# Fitting a minibinder to a charged and hydrophobic site

The chemical problem at this site was to cover hydrophobic side chains while satisfying the charged groups around them. Burying a greasy surface releases ordered water, but burying a charge is costly unless a partner awaits it. The target was a PAS domain-containing protein from Hyphomicrobiales, and the binder was a 70-residue minibinder.

Target sequence: MEKRPQAAPNSEAAPRVPPSPAIQAEYWGEPEEVRARLTAEAPRDVLDYWLRLRGSRRFPSRADFDPMEMRRHLANIFMLDVLPEGVFRYRVVGTLISDFFGVGNPAGMTPQDVFGANAEVALSPLRICTAERLPYLHTASASWIHRDRNYVYYEALLLPLGDSDEEVNKVLCCAEFVTEEEAARM

Starting binder: PADYGEPPPGASPRERRRFELENRLDYLADALFNLVNEHIGEPGFPEEYREEKARYLEARRETLEKLAAL

Predicted starting complex, target first:
Amino acid sequence: MEKRPQAAPNSEAAPRVPPSPAIQAEYWGEPEEVRARLTAEAPRDVLDYWLRLRGSRRFPSRADFDPMEMRRHLANIFMLDVLPEGVFRYRVVGTLISDFFGVGNPAGMTPQDVFGANAEVALSPLRICTAERLPYLHTASASWIHRDRNYVYYEALLLPLGDSDEEVNKVLCCAEFVTEEEAARM
Amino acid sequence: PADYGEPPPGASPRERRRFELENRLDYLADALFNLVNEHIGEPGFPEEYREEKARYLEARRETLEKLAAL
């Protein structure tokens, strides 16, 4: 029996259905609860950096992020704009992530441009992160990105960024490959 | 340069100016990310990064002053 992820209070909404069977587990919540669930080094280090940057705010701004401070993990880091009308667009993308997406440089593209029919798998987490204004994580098989890669697993962390506590205007993301066993033990 | 979007249809001149200034801030920050991502292992990179970060901080301050004046 799969545990329901922490979700916004909503007694009238249908239960959340994950956007793909490739997603093995997902969670969003307070940073300490998300940190306790992370197993991969790059997501843990990125979350720790994000916590230092934000201080007492709900989240830091894009301007607080210094890529040199995250140089060890920058290949695993990417960022999207949150634009009007629920649009997301890749802004900067680390080299391991861009290689894995397989579309060259995804900067300027939307998840629809990159993933086509499977874009909802990327969009649903982005919507949760931005609407809840909370860290989001999942573990998944990469089969939704590349059908032939059902043996490749990853842990992904999404973190809100904004210039005020009221509005998320970017999402800072980190994904790292993990073993099947690690993905199962989230 | 990469397409960072357009101002909303029907945006006022002030709204267009704000969008342009905010997009400039993001464009400058993108350049720092891409610099590290592509060049960190090259000789002289720490000095190059220091110089580029200084230029970014100056441009950011100027842009924020313009935003505050809207």
């Amino acid at each position: 029996m799969e545990k329901r992820p922490q979700a916004a209070p909503n007694s009238e909404a249908a239960p959340r259905v994950p956007p793909s069977p490739a997603i093995q587990a997902e969670y969003w919540g307070e940073p300490e609860e998300v940190r306790a669930r992370l197993t991969a080094e790059a997501p843990r280090d990125v979350l720790d950096y994000w916590l230092r940057l934000r201080g007492s705010r709900r989240f830091p701004s894009r301007a607080d992020f210094d890529p040199m401070e995250m140089r060890r993990h920058l290949a695993n880091i990417f960022m999207l704009d949150v634009l009007p009308e629920g649009v997301f667009r890749y802004r900067v993308v680390g080299t391991l992530i861009s290689d894995f997406f397989g579309v060259g440089n995804p900067a300027g593209m939307t998840p629809q441009d990159v993933f086509g029919a499977n874009a909802e798998v990327a969009l649903s987490p982005l919507r949760i992160c931005t609407a809840e204004r909370l860290p989001y994580l999942h573990t998944a098989s990469a089969s939704w990105i590349h059908r032939d890669r059902n043996y490749v697993y990853y842990e992904a962390l999404l973190l809100p960024l904004g210039d005020s506590d009221e509005e998320v205007n970017k999402v800072l993301c980190c994904a790292e490959f993990v073993t099947e066993e690690e993905a199962a033990r989230m | 340069p990469a397409d960072y979007g357009e101002p909303p249809p029907g945006a006022s001149p002030r709204e267009r100016r704000r969008f342009e200034l905010e997009n400039r801030l993001d464009y400058l920050a993108d350049a720092l990310f891409n610099l590290v991502n592509e060049h960190i292992g090259e000789p002289g990179f720490p000095e190059e990064y220091r110089e580029e970060k200084a230029r970014y901080l100056e441009a950011r301050r100027e842009t924020l002053e313009k935003l505050a004046a809207l």

All structures and effects described here came from computational prediction, and none was measured.

Below, residues numbered 60 or lower belong to the binder, and higher numbers to the target. Initially, the binder's first helix laid Phe33 and Val36 on a hydrophobic patch that included Pro67 and Leu74, while Asp26 and Asp30 faced Arg62, Arg91 and Lys170. Tyr4, in the N-terminal loop, rested on Arg89 and Arg91, and the second helix reached Asp66 and Met68. Each mutant was compared with the incumbent, the best design up to that point.

## The hydrophobic patch and its rim

Should N37H+Y49V be adopted, the prediction ran, the target would be held about equally tightly. Asn37 had only grazed the target, whereas His37 lay against Leu74, Gly94 and Thr95 and hydrogen-bonded to the Thr95 backbone. Val49 gave up the tyrosine's hydrogen bond to Asp66 and its contact with Met68. Gain and loss may have cancelled, and the starting design remained the incumbent.

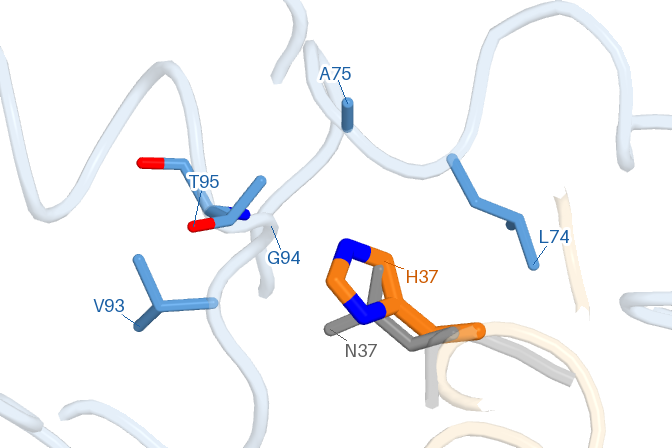
N37H beside Leu74, Gly94 and Thr95, with the old side chain in gray, the new one in orange and target residues in blue. Each close-up shows one of several predicted models, with close polar atoms joined by dashes; the description keeps to bonds found in a majority of the models.

Once A29W+V36L was introduced, the modelled interaction persisted essentially unaltered. Trp29 reached Arg62, Pro67 and Met79 and hydrogen-bonded to the Phe65 backbone, while Leu36 kept the valine's partners. However, the salt bridge from Asp30 to Arg62 disappeared, as did Phe33's contact with Phe65. The added bulk seemed to trade old contacts for new, and it was not kept.

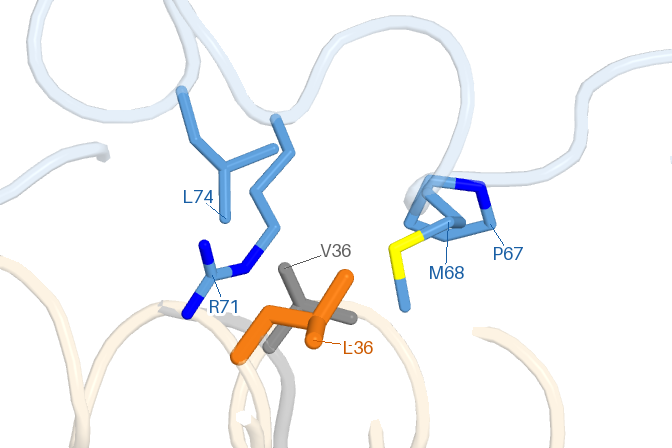
V36L with the target's Pro67, Met68, Arg71 and Leu74.

The binder with V36A+I40Y was expected to bind far less avidly than the incumbent. No reliable complex emerged, so new contacts could not be read. Alanine offers less surface than valine for covering Pro67, Met68 and Leu74, and tyrosine needs more room than isoleucine beside Arg71. Either could have been responsible.

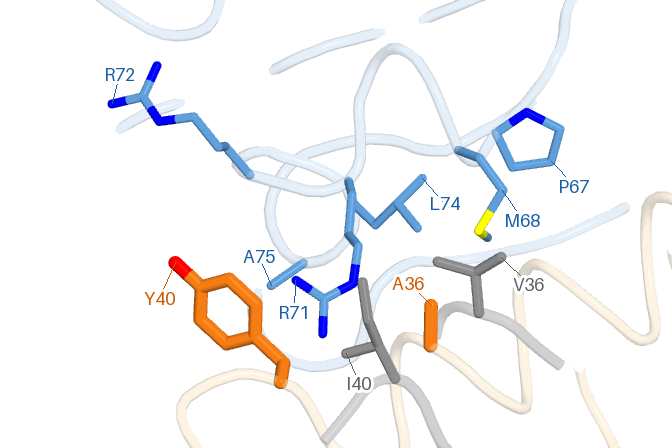
V36A+I40Y near the target's Pro67, Met68, Arg71 and Leu74.

## The N-terminal loop and the basic surface

As a variant of the incumbent, Y4F+V36F was a much weaker predicted binder. Phe4 kept none of the tyrosine's hold on Arg89 and Arg91, and Phe36 touched Met68 and Leu74 but not Pro67. The binder shifted, separating Asp26 from Arg62. A rigid ring may have fitted position 36 poorly, although the missing hydroxyl at position 4 could also have mattered.

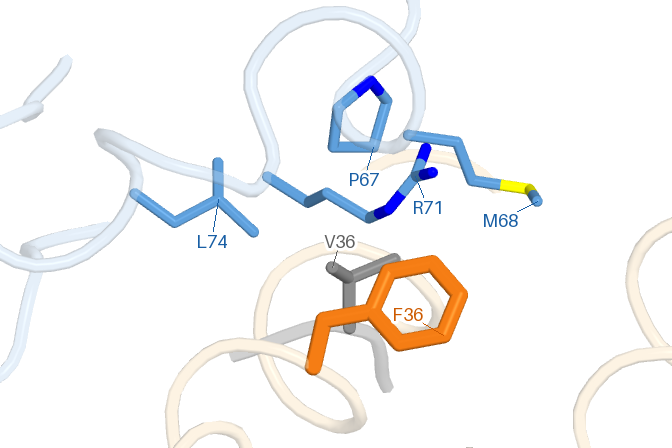
V36F with the target's Pro67, Met68, Arg71 and Leu74.

Taken together, Y4R+D26R appeared to disfavor binding strongly in the model. Arg4 merely brushed Asp81, and Arg26 found no lasting partner where aspartate had bridged to Arg62 and Lys170. Asp3 took over from Asp30 in pairing with Arg91. Adding positive charge opposite a basic surface probably outweighed any relief from removing Asp26 from the vicinity of the like-charged Asp81.

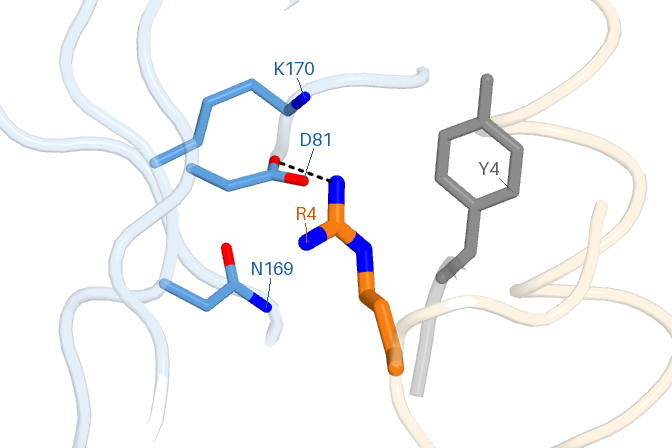
Y4R near the target's Asp81, Asn169 and Lys170, with the old binder overlaid on the new pose.

## The interhelical loop and the flanks

Should D3S+I40Q be adopted, the target was predicted to be held more tightly. Asp3 had made no stable contact, and Ser3 only skimmed Arg91. Gln40 lightly touched Arg71, Leu74 and Ala75, where isoleucine had packed against Arg71, and Pro46 now met Met68. These modest changes did not clearly explain the gain, though a polar amide may suit an exposed rim. This mutant became the incumbent.

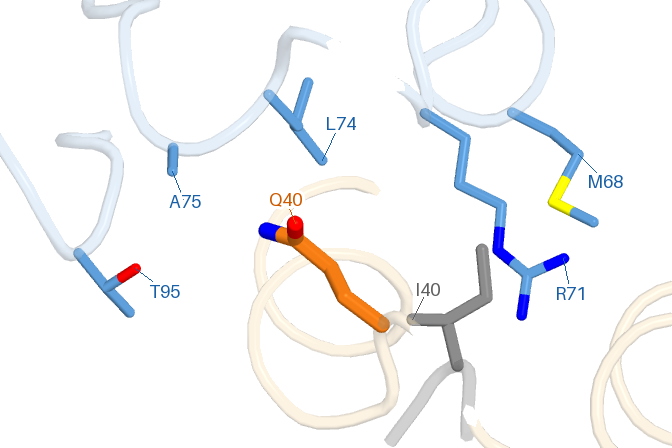
I40Q with the target's Arg71, Leu74 and Ala75.

Once A29G+R60Y was introduced, the computed interaction weakened. Gly29 replaced alanine's packing against Arg62 with a backbone hydrogen bond, and Tyr60 settled on Ala63, which arginine had scarcely reached. Pro46 lost Met68. Glycine tends to destabilize helices, a possible cost that the new contacts did not repay.

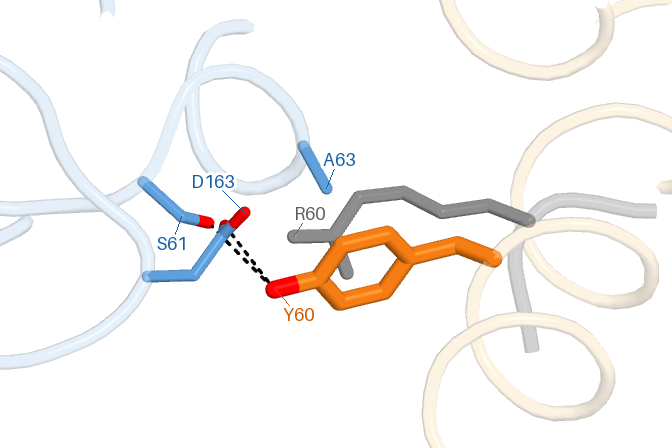
R60Y near the target's Ser61, Ala63 and Asp163, with the old binder overlaid on the new pose.

The binder with N37Q+P46E was expected to bind more avidly than the incumbent. One methylene longer than asparagine, Gln37 lay against Gly94 and Thr95 and hydrogen-bonded to the Thr95 backbone. Glu46 retained proline's contact with Met68. The extra reach was a plausible benefit, but His37 had made a similar bond without a net gain, and neither swap was tested alone. Both were carried into the new incumbent.

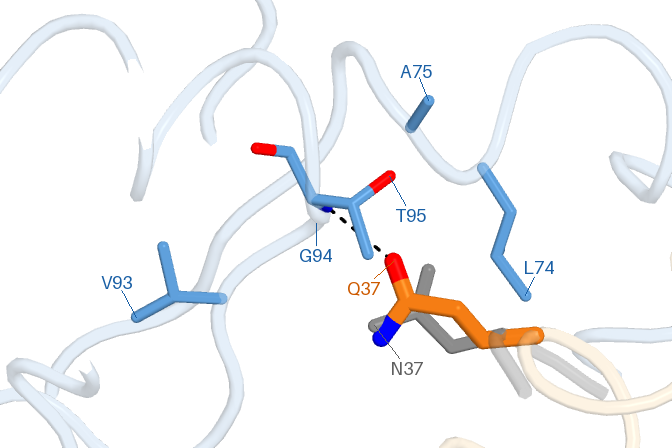
N37Q with the target's Leu74, Gly94 and Thr95.

As a variant of that incumbent, A29I+F45Y was a weaker predicted binder. Ile29 still touched Arg62, and Tyr45 still touched Met68. The differences lay elsewhere: Phe33 exchanged Phe65 for Val93 and Gly94, and the backbones of His39 and Glu42 lost their hydrogen bonds to Arg71. The larger side chains may have nudged the helices without finding new partners themselves.

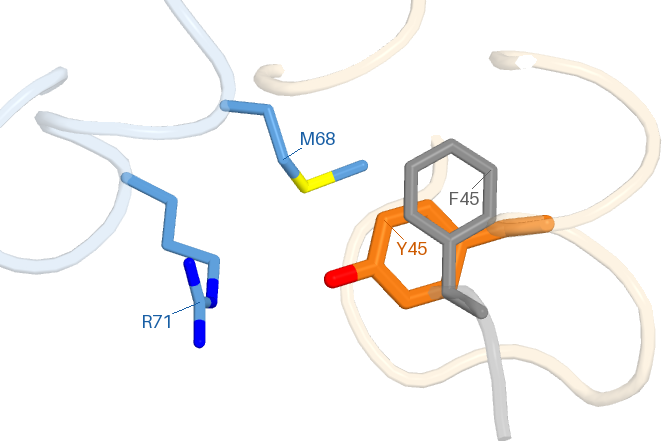
F45Y with the target's Met68 and Arg71.

Taken as a pair, E42R+Y49L appeared to disfavor binding in the prediction. Arg42 lost the backbone hydrogen bond to Arg71, perhaps through repulsion between like charges. Leu49 kept Met68 but could not hydrogen-bond to Asp66, and both Phe45 and Glu46 came away from Met68. Since the Val49 mutant had lost the Asp66 bond with no net penalty, that bond alone was an unconvincing explanation.

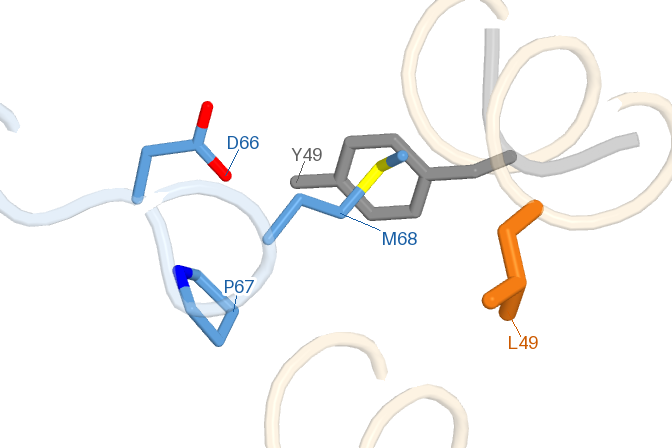
Y49L with the target's Asp66, Pro67 and Met68.

## The center of the site and its surroundings

Should F33L+Y49S be adopted, the target was predicted to be held far more weakly. The model could not place this binder with confidence. Phe33 had spanned Phe65, Pro67, Leu74, Ile77 and Val92, and Tyr49 had covered Asp66 and Met68. Because position 49 had already accepted a smaller residue, suspicion fell mainly on the loss of the central ring, though serine may have contributed.

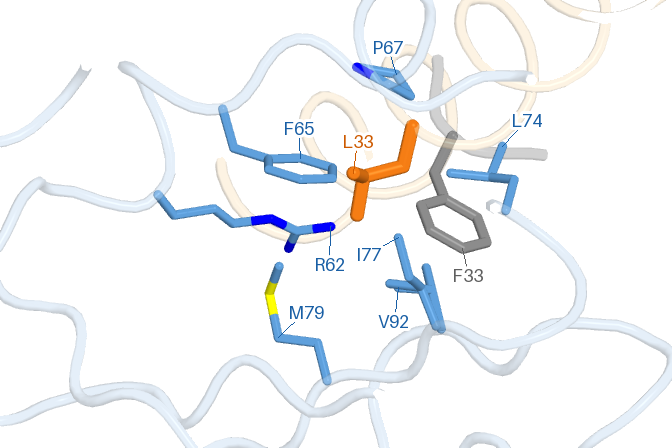
F33L amid the target's Phe65, Pro67, Leu74, Ile77 and Val92, with the mutant overlaid on the earlier design's pose.

Once G41R+R60H was introduced, the modelled interaction weakened sharply. Gly41 had been just within reach of Arg71, whereas Arg41 lay against Thr95. His60, like the arginine before it, hardly met Ala63. The binder moved, parting Ala29 from Arg62 and Phe33 from Phe65. Glycine permits backbone angles that other residues resist, so its replacement may have reshaped the loop.

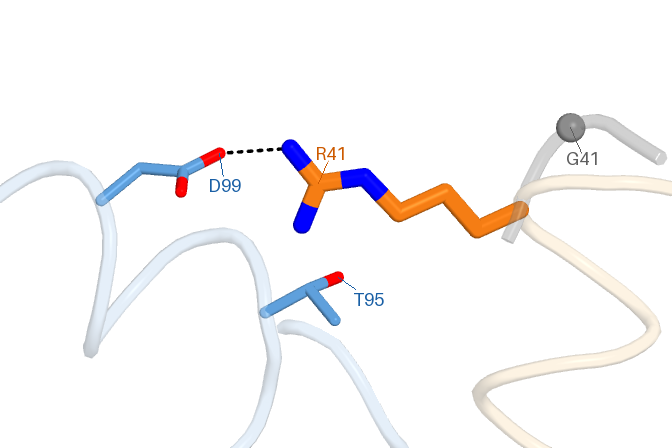
G41R near the target's Thr95 and Asp99, with the old binder overlaid on the new pose.

The binder with S3D+N34W was expected to bind much less avidly than the incumbent. Asn34 had only grazed Val92, but Trp34 took up the very patch that Phe33 had occupied. In the shifted pose, Asp26 lost Arg62 and Arg91, and Asp3 lay loosely near Arg71 and Arg72. A second large aromatic apparently competed for the patch and pulled the helix out of register.

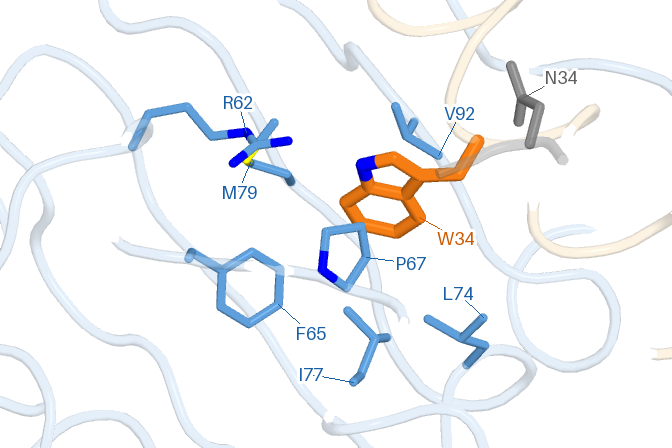
N34W amid the target's Phe65, Pro67, Leu74, Ile77 and Val92.

As a variant of the incumbent, V36L+Q37S was a weaker predicted binder. Leu36 retained Pro67, Met68 and Leu74 but lost Arg71, as did the backbone of His39. Ser37 only skimmed Leu74 and Thr95 and lacked glutamine's hydrogen bond. Leucine had been tolerated in an earlier pairing, which pointed tentatively to serine's short reach.

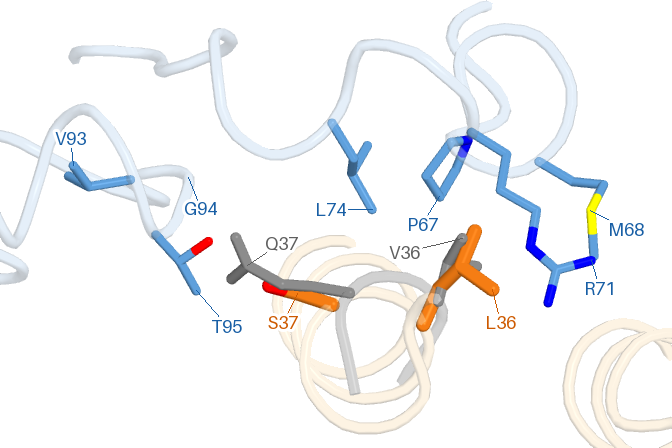
V36L+Q37S with the target's Pro67, Met68, Leu74, Gly94 and Thr95.

## The charged contacts and neighboring packing

Taken together, Y4Q+D26R appeared to disfavor binding heavily in the model. Tyr4 had lain on Arg89 and Arg91 and hydrogen-bonded to the Tyr90 backbone, whereas Gln4 moved to Leu83. Arg26 found a salt bridge with Asp163, but abandoned Arg62 and Lys170. The new ion pair evidently could not make up for the losses, though the two swaps' shares remained unknown.

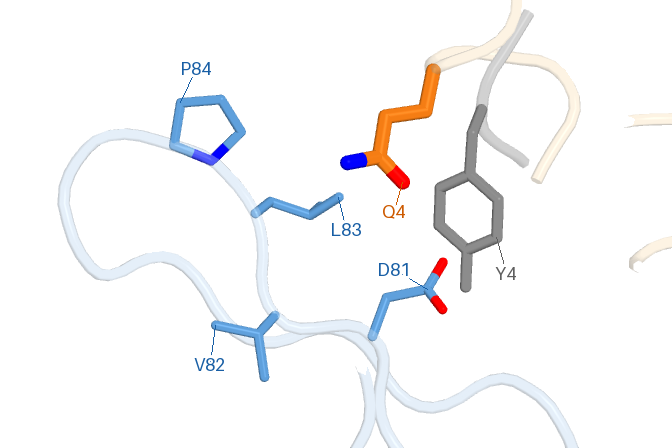
Y4Q near the target's Asp81, Leu83 and Pro84, with the old binder overlaid on the new pose.

Should L32M+Y49W be adopted, the target was predicted to be held about as tightly as before. Met32 loosened leucine's contact with Pro67, while Trp49 covered Pro67 and Met68 and gave up Asp66. The backbone bonds from His39 and Glu42 to Arg71 also vanished. The broad indole may have compensated through packing, and the incumbent stayed.

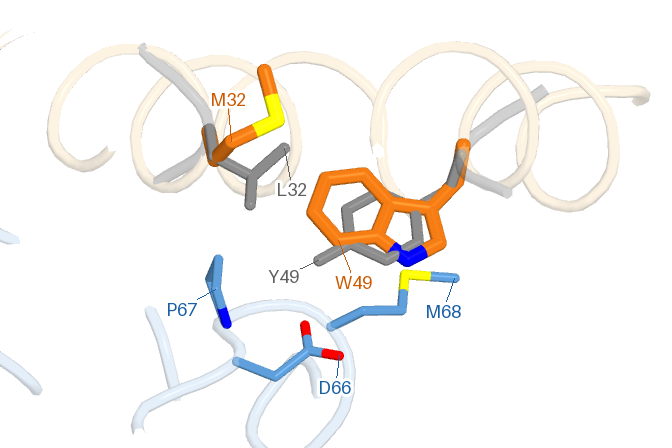
L32M+Y49W with the target's Asp66, Pro67 and Met68.

Once D30E+F33L was introduced, the computed interaction weakened greatly, and the binder adopted a different pose. Glu30 hydrogen-bonded to Asn105 instead of bridging to Arg62 and Arg91. Leu33 kept only Leu74 of the ring's partners and otherwise lay on Gly94 and Thr95. Leucine probably filled the patch poorly, and the longer acid may also have spoiled the salt-bridge geometry.

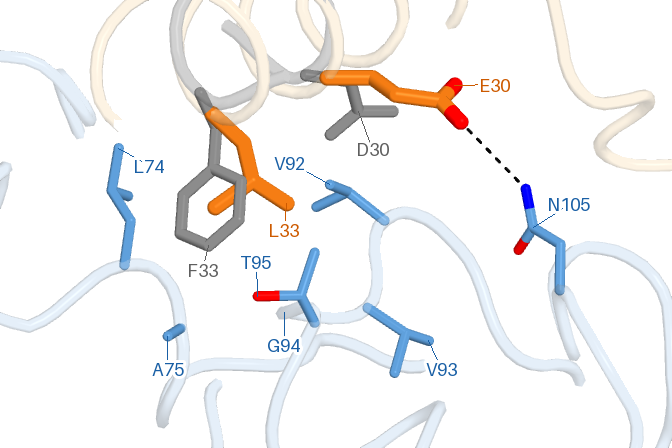
D30E+F33L near the target's Leu74, Gly94, Thr95 and Asn105, with the old binder overlaid on the new pose.

## The interface as a whole

The best design carried D3S+N37Q+I40Q+P46E. Its interface was modelled with confidence, and it was predicted to bind far better than the starting design.

Final binder: PASYGEPPPGASPRERRRFELENRLDYLADALFNLVQEHQGEPGFEEEYREEKARYLEARRETLEKLAAL

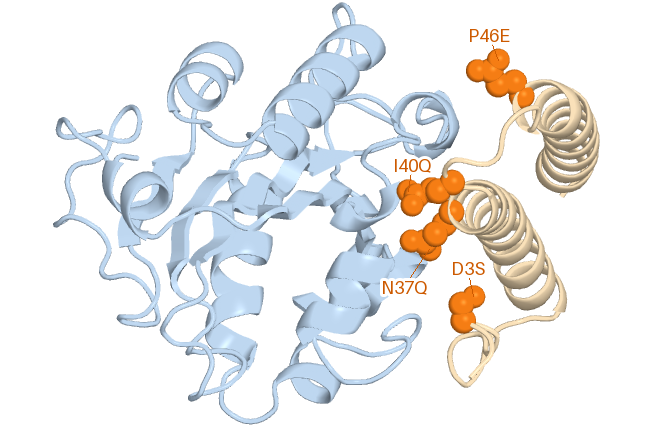
The final complex, with the target in pale blue, the binder in pale orange and side chains that differ from the start as orange spheres.

Because swaps always came in pairs, preferences at single positions remained inferences. The predictions favored a central Phe33 on the target's hydrophobic patch, supported by a medium-sized aliphatic residue such as Val36. They favored Asp26 and Asp30 opposite Arg62, Arg91 and Lys170, with Tyr4 lying across Arg89 and Arg91.

At the rim, the preferred design used glutamines: Gln37 reached the Thr95 backbone, and Gln40 ultimately hydrogen-bonded to the Arg71 backbone. Phe45 and Glu46 covered Met68, Lys53 paired with Asp66, and position 49 allowed some variety.

The predictions argued against shrinking Phe33, replacing Tyr4 or Gly41, placing arginine at 26 or 42, and adding a large aromatic at 34 or 36. Overall, they favored preserving the hydrophobic center and its acidic neighbors while refining the edges with polar side chains.